User: Here is the target, a DUF5675 domain-containing protein from a Prevotellaceae bacterium: MSTLIRLRRTAHLPGGTEGVLFFPAESGQSPMATLEPPASGAHPAIPAGEYPLRLDVVSPRFARSPRRWSAAWGARLPRLMQVPGREGILIHPGNRPADSSGCVLVGRAAGVLRLADSVDTFHRLMHVLHRLPPPLRLRVED
And the starting nanobody: QVQLVESGGGLVQAEGSLRLSCLVSGDVRNPFFMGWYRQAPGKQREFVARIYVDGVINYADSVRGRFTISKDNSKKTLYLQMGSLQPEDTAVYYCRLESEDDYWGQGTQVTVSS

The predicted pose of the binder on its target:
Amino acid sequence: MSTLIRLRRTAHLPGGTEGVLFFPAESGQSPMATLEPPASGAHPAIPAGEYPLRLDVVSPRFARSPRRWSAAWGARLPRLMQVPGREGILIHPGNRPADSSGCVLVGRAAGVLRLADSVDTFHRLMHVLHRLPPPLRLRVED
Amino acid sequence: QVQLVESGGGLVQAEGSLRLSCLVSGDVRNPFFMGWYRQAPGKQREFVARIYVDGVINYADSVRGRFTISKDNSKKTLYLQMGSLQPEDTAVYYCRLESEDDYWGQGTQVTVSS
Repeated sequence: MSTLIRLRRTAHLPGGTEGVLFFPAESGQSPMATLEPPASGAHPAIPAGEYPLRLDVVSPRFARSPRRWSAAWGARLPRLMQVPGREGILIHPGNRPADSSGCVLVGRAAGVLRLADSVDTFHRLMHVLHRLPPPLRLRVED
Repeated sequence: QVQLVESGGGLVQAEGSLRLSCLVSGDVRNPFFMGWYRQAPGKQREFVARIYVDGVINYADSVRGRFTISKDNSKKTLYLQMGSLQPEDTAVYYCRLESEDDYWGQGTQVTVSS
């Protein structure tokens, strides 16, 4: 039995990709806004598909260069597994698509291709994910 | 079954105004935003305006200052007040509801004559 979180992409724009995270209804958690890179380029948005989501893997990038928000979780950030040709795809805070090298940024929608309150939103995301029955999967939908 | 029904389109002279409405029926799960999009002949559908459930509003640059999006939750209706209309605003206008599922209306034609 697995728990499905859905990332629905809502706009594909030259500067990036807007989306929404939807959680299982029983969680009671309202949706969260996301940003990803554009569909093409050096580090494009990952392919649509369904990926295992791990919470127990230390991110070397953030372990080596800690931020306050990543250190609060021991640099164990939500990591998408089995992404074709891509390693280290995380969900983490960020305000604009340029803050991502392929990762999914999470926050409150504040404008076209702009997020606010991304650290606070990220902490709420982490609390929700840790309460959901494992294993977790993320379905990315165009 | 969720349905979106647009109304209020029509023919109007340049510099005129129109008000579009979008009536939502059915049980919506996890609503996130509602918005207006438009498609002119031979062009891709483009964003016009949207309003999130927390009240944040975004406009396309081409309509900012001329169009106003609003909603009336008691009537389950989304509005687009369009002012200072120009011929380049001519398009089919679509209502969109982003929620657990992504819903679109059938569209309403707006034609602005010079």
How does it sit?

Reply: All structures and outcomes here are computed, not measured. Numbering runs sequentially along each chain, without an antibody scheme.

The nanobody rests mostly on strands. CDR1 covers target Thr10 and a largely nonpolar patch including Val20, Phe22 and Pro31. CDR2 reaches target Glu18, Ala109 and Gly111, while CDR3 runs along target Arg6, Arg8 and Thr10.

User: Where does swapping the binder's Val56 to Leu leave it?

Reply: Ahead of the start in predicted binding. In CDR2, valine only grazes target Arg108 and Ala109, whereas leucine settles against Ala109 and Ala110. Its extra reach probably suits these small nonpolar residues. This variant becomes the parent sequence, the base for further swaps.

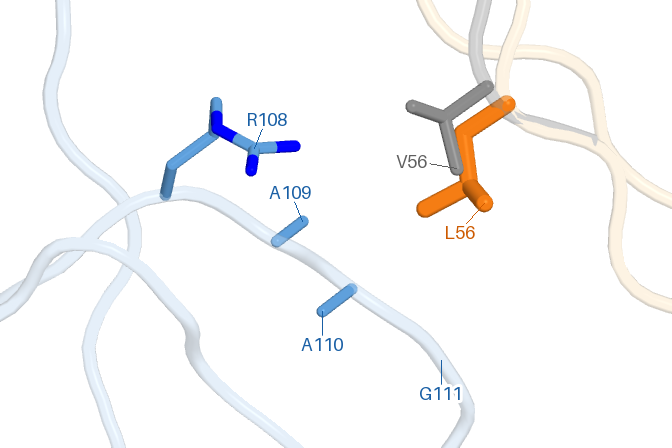
Val56 to Leu beside target Arg108 to Gly111, with the old side chain gray, the new orange and the target blue. Here and below, any dashes link polar atoms that lie close in one sampled model; the text counts only contacts that most of the models share.

User: How does Phe32 to Leu rank against the parent sequence?

Reply: Far below it, as predicted. This CDR1 ring covers target Val20, Pro31, Met32 and Ala33, and with leucine no reliable complex emerges. A smaller side chain probably cannot span that patch.

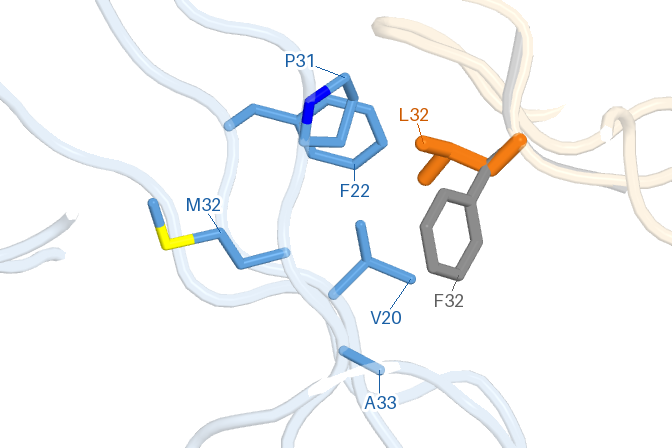
Phe32 to Leu, overlaid on the earlier pose, near target Val20, Pro31, Met32 and Ala33.

User: What happens to affinity with Leu56 to Ile?

Reply: Predicted affinity falls sharply. Leucine's fit against target Ala109 and Ala110 gives way to an uncertain placement of the nanobody. The two residues are isomers, so shape likely matters, though the contacts don't explain why valine is tolerated.

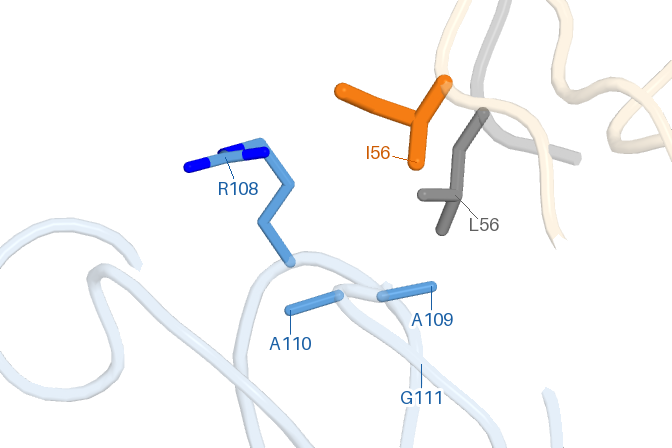
Leu56 to Ile beside target Ala109 and Ala110.

User: Where does Arg96 to Leu stand?

Reply: Far behind the parent sequence in the prediction. This CDR3 arginine hydrogen-bonds to the backbone of target Thr10. Leucine's side chain cannot donate that bond, which may be why the variant finds no dependable pose.

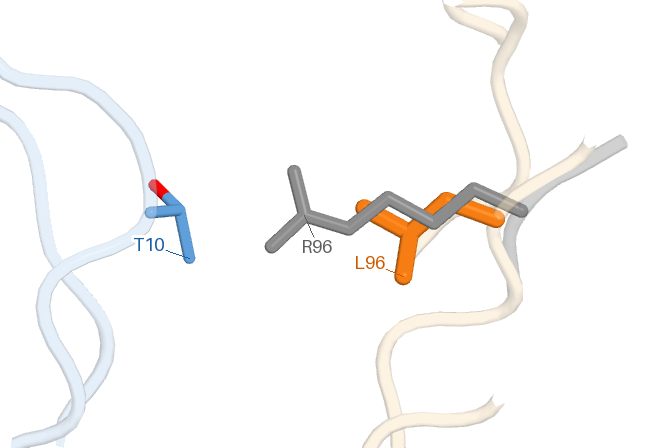
Arg96 to Leu near target Thr10.

User: How would Arg96 to Ile rank?

Reply: Far below in modelled binding, again without a trustworthy pose. Two nonpolar shapes give the same result, suggesting that the backbone of target Thr10 needs a long hydrogen-bond donor opposite it.

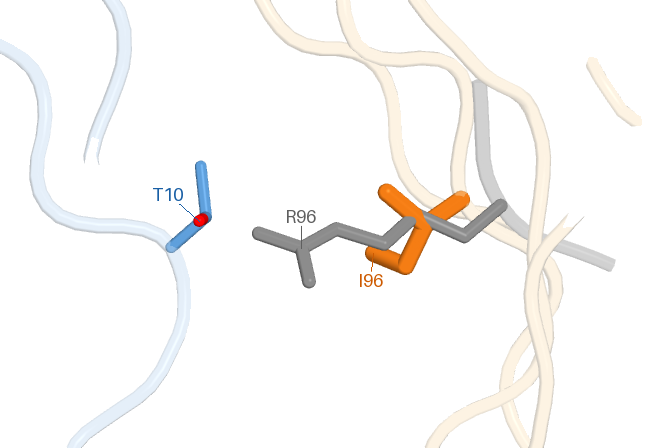
Arg96 to Ile near target Thr10.

User: What does Ser99 to Met do to affinity?

Reply: Expected affinity drops steeply, and the docking becomes uncertain. Ser99, in CDR3, makes a backbone hydrogen bond with target Arg8. Methionine could in principle keep that, so the contacts leave this unexplained.

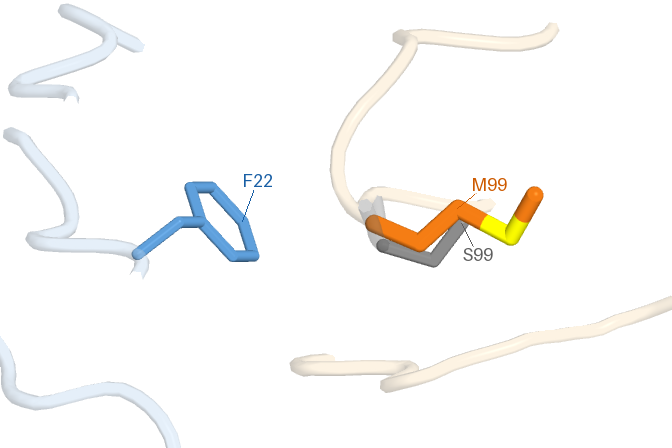
Ser99 to Met near target Phe22.

User: Where does Phe32 to Glu stand?

Reply: Far behind in predicted binding, with no convincing complex. Glutamate removes the ring and offers a charge to the greasy patch around target Val20 and Pro31. Together with leucine's result, this points to a need for a broad nonpolar face.

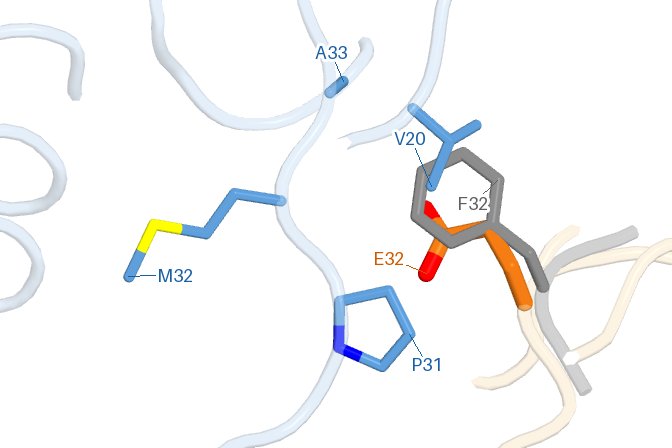
Phe32 to Glu near target Val20, Pro31, Met32 and Ala33.

User: How does Tyr52 to Leu rank?

Reply: It is predicted far below the parent sequence. The CDR2 tyrosine lies against target Ala109, while the leucine variant has no reliable placement. A flat ring may cover that small residue in a way leucine cannot.

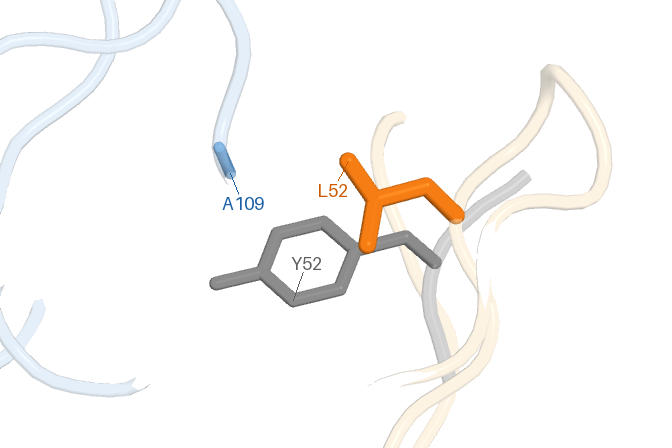
Tyr52 to Leu beside target Ala109.

User: What happens to affinity with Phe33 to Gln?

Reply: Computed affinity falls a long way. This CDR1 ring rests on target Thr10, and with glutamine the binding mode is unresolved. A flexible, polar amide is probably a poor substitute for that rigid surface.

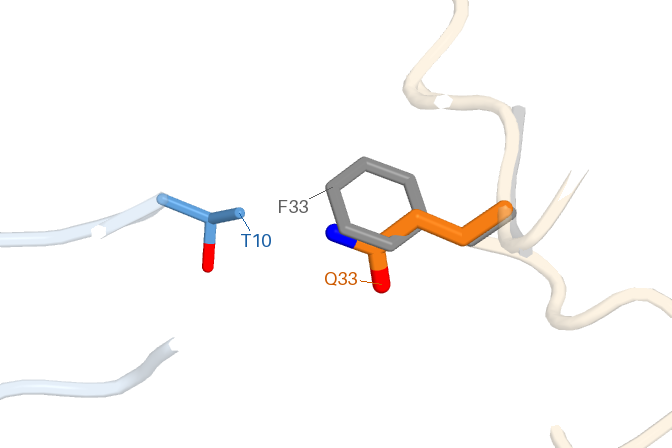
Phe33 to Gln beside target Thr10.

User: Where does Asn58 to Asp stand?

Reply: Ahead in predicted binding, so it becomes the parent sequence, keeping Leu56. Both versions of this CDR2 residue touch target Gly111 and Val112. Their shapes are similar, so the negative charge may help, but the unchanged contacts don't show how.

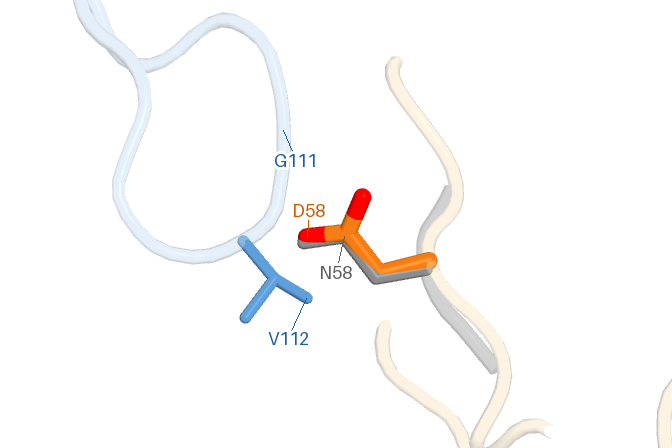
Asn58 to Asp beside target Gly111 and Val112.

User: How does Tyr52 to Pro rank?

Reply: Far below the new parent sequence in the prediction, with no settled pose. Like leucine, proline removes the ring from target Ala109, and it may also distort the CDR2 backbone.

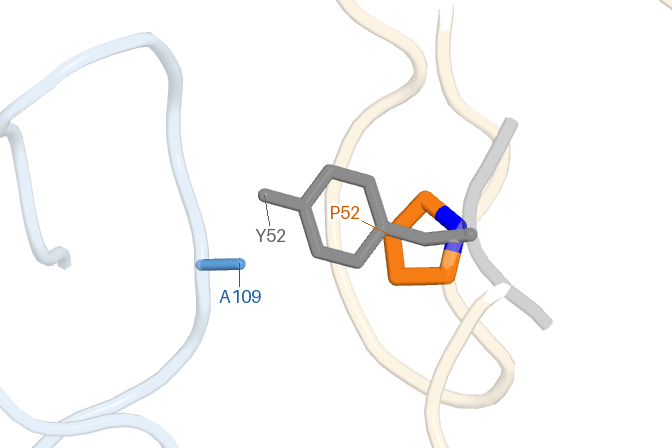
Tyr52 to Pro beside target Ala109.

User: What does Val28 to Ile do to affinity?

Reply: Predicted affinity holds about steady. Neither side chain at this CDR1 position makes consistent contact with the target, so the added carbon presumably has little to act on. Val28 stays.

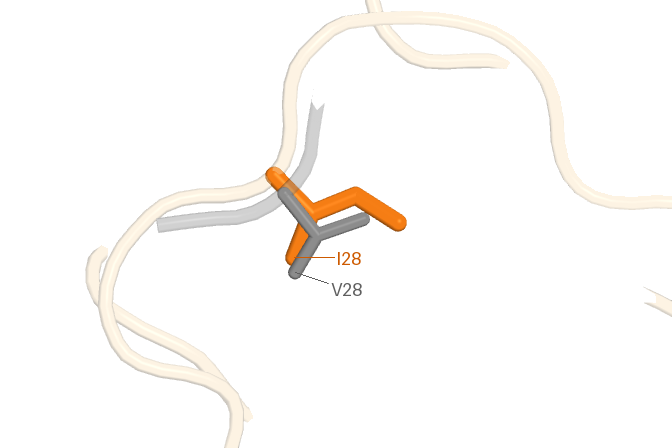
Val28 to Ile, with no target residue close enough to draw.

User: Where does Leu56 to Glu stand?

Reply: Far behind in modelled binding. Leucine sits snugly on target Ala109 and Ala110, but glutamate merely brushes them and Arg108, without forming a salt bridge. Binder Asp102 also loses its contact with target Arg8. This spot seems to favor well-fitted nonpolar packing over charge.

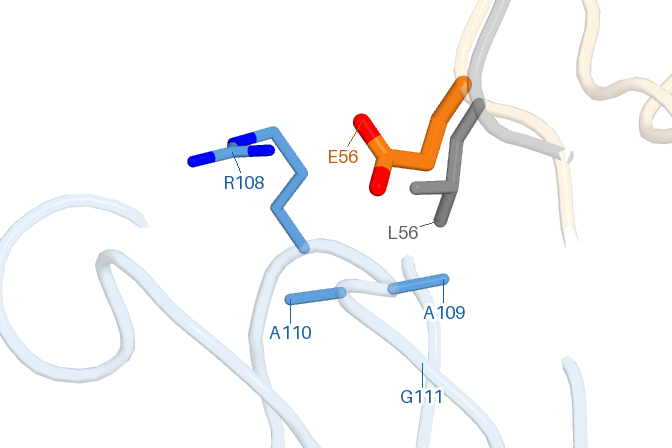
Leu56 to Glu beside target Arg108, Ala109 and Ala110.

User: How does Asn30 to Gly rank?

Reply: Far below in predicted binding, with no credible docking. The CDR1 asparagine leans on target Phe22 and Pro31. Glycine has no side chain to offer them and may loosen the loop too.

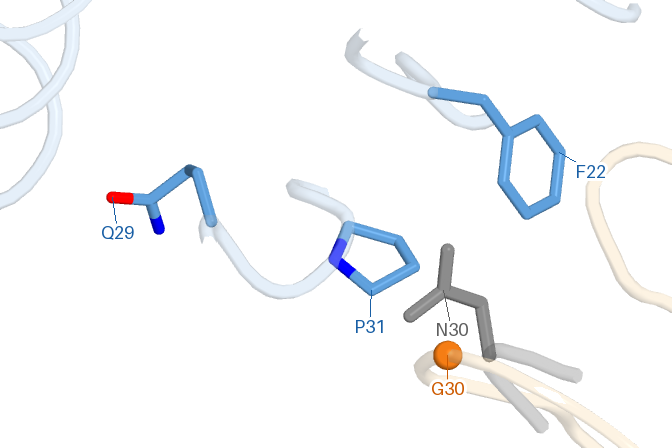
Asn30 to Gly, overlaid on the earlier pose, near target Phe22 and Pro31.

User: What happens to affinity with Glu98 to Arg?

Reply: Expected affinity falls sharply. In CDR3, glutamate forms a salt bridge with target Arg8 and touches Thr10; the arginine variant yields no dependable complex. Placing a long, positive side chain beside Arg8 plausibly causes repulsion or crowding.

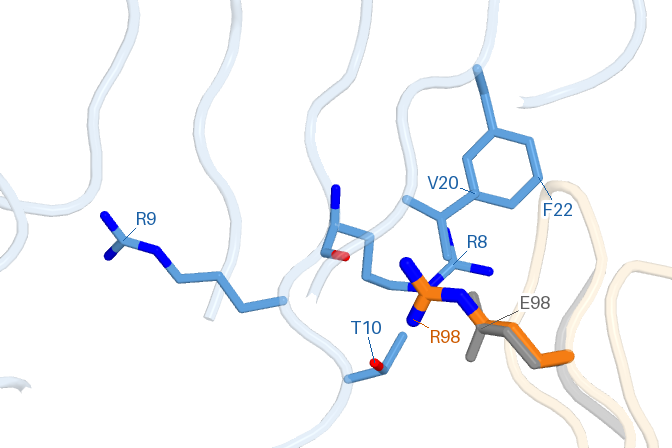
Glu98 to Arg, overlaid on the earlier pose, near target Arg8 and Thr10.

User: Where does Arg50 to Ala stand?

Reply: Far behind the parent sequence, as predicted, and its placement is uncertain. This CDR2 arginine forms a salt bridge with target Glu18. Alanine has neither the charge nor the reach, so that pairing looks important.

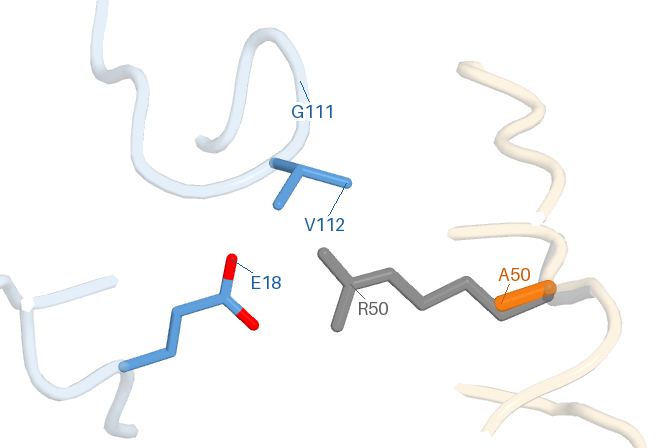
Arg50 to Ala, overlaid on the earlier pose, near target Glu18, Gly111 and Val112.

User: How does Glu98 to Ile rank?

Reply: Far above in predicted binding, and the swap is kept. Isoleucine still rests on target Thr10, although the salt bridge with target Arg8 disappears, as does binder Ser99's backbone bond to it. The contacts alone don't explain the gain. With target Val20 and Phe22 nearby, a compact nonpolar residue may suit this spot better than either charge.

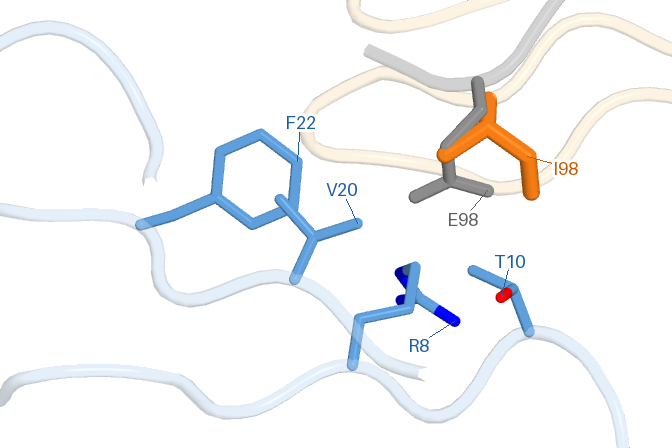
Glu98 to Ile among target Arg8, Thr10, Val20 and Phe22.

User: Which design is best overall, and what does this target want?

Reply: The best combines Val56 to Leu, Asn58 to Asp and Glu98 to Ile: QVQLVESGGGLVQAEGSLRLSCLVSGDVRNPFFMGWYRQAPGKQREFVARIYVDGLIDYADSVRGRFTISKDNSKKTLYLQMGSLQPEDTAVYYCRLISEDDYWGQGTQVTVSS
It is predicted to bind far better than the start, with a confidently modelled interface.

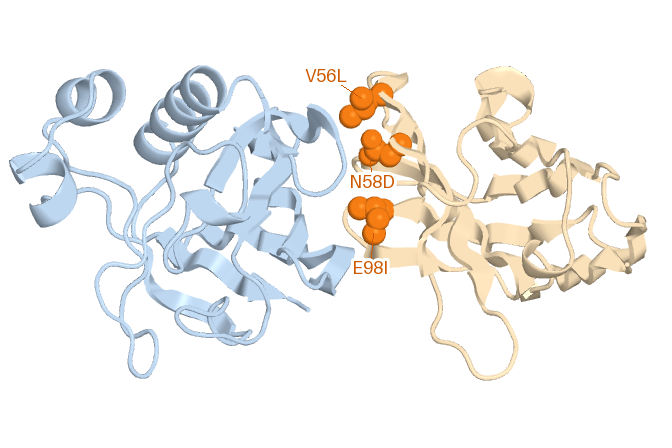
The final complex, with the target pale blue, the binder pale orange and the changed side chains as orange spheres.

The predictions favor aromatic rings at three binder positions: Phe32 over target Val20, Pro31 and Ala33, Phe33 on target Thr10, and Tyr52 on target Ala109. They favor nonpolar packing from Leu56 on target Ala109 and Ala110, and from Ile98 on target Thr10.

Among the binder's polar residues, they favor Arg50 paired with target Glu18, Arg96 bonded to the backbone of target Thr10, Asp58 by target Gly111 and Val112, and Asn30 against target Phe22 and Pro31. Binder Glu100 adds backbone bonds with target Arg6 and Arg8, and Asp102 touches Arg8, though neither is tested by a swap.

The predictions argue against removing those rings or the two binder arginines, and against glycine at 30, isoleucine or glutamate at 56, arginine at 98 and methionine at 99. They also suggest judging each salt bridge separately: removing the one at binder position 50 is very costly, while the best design does without the one at 98.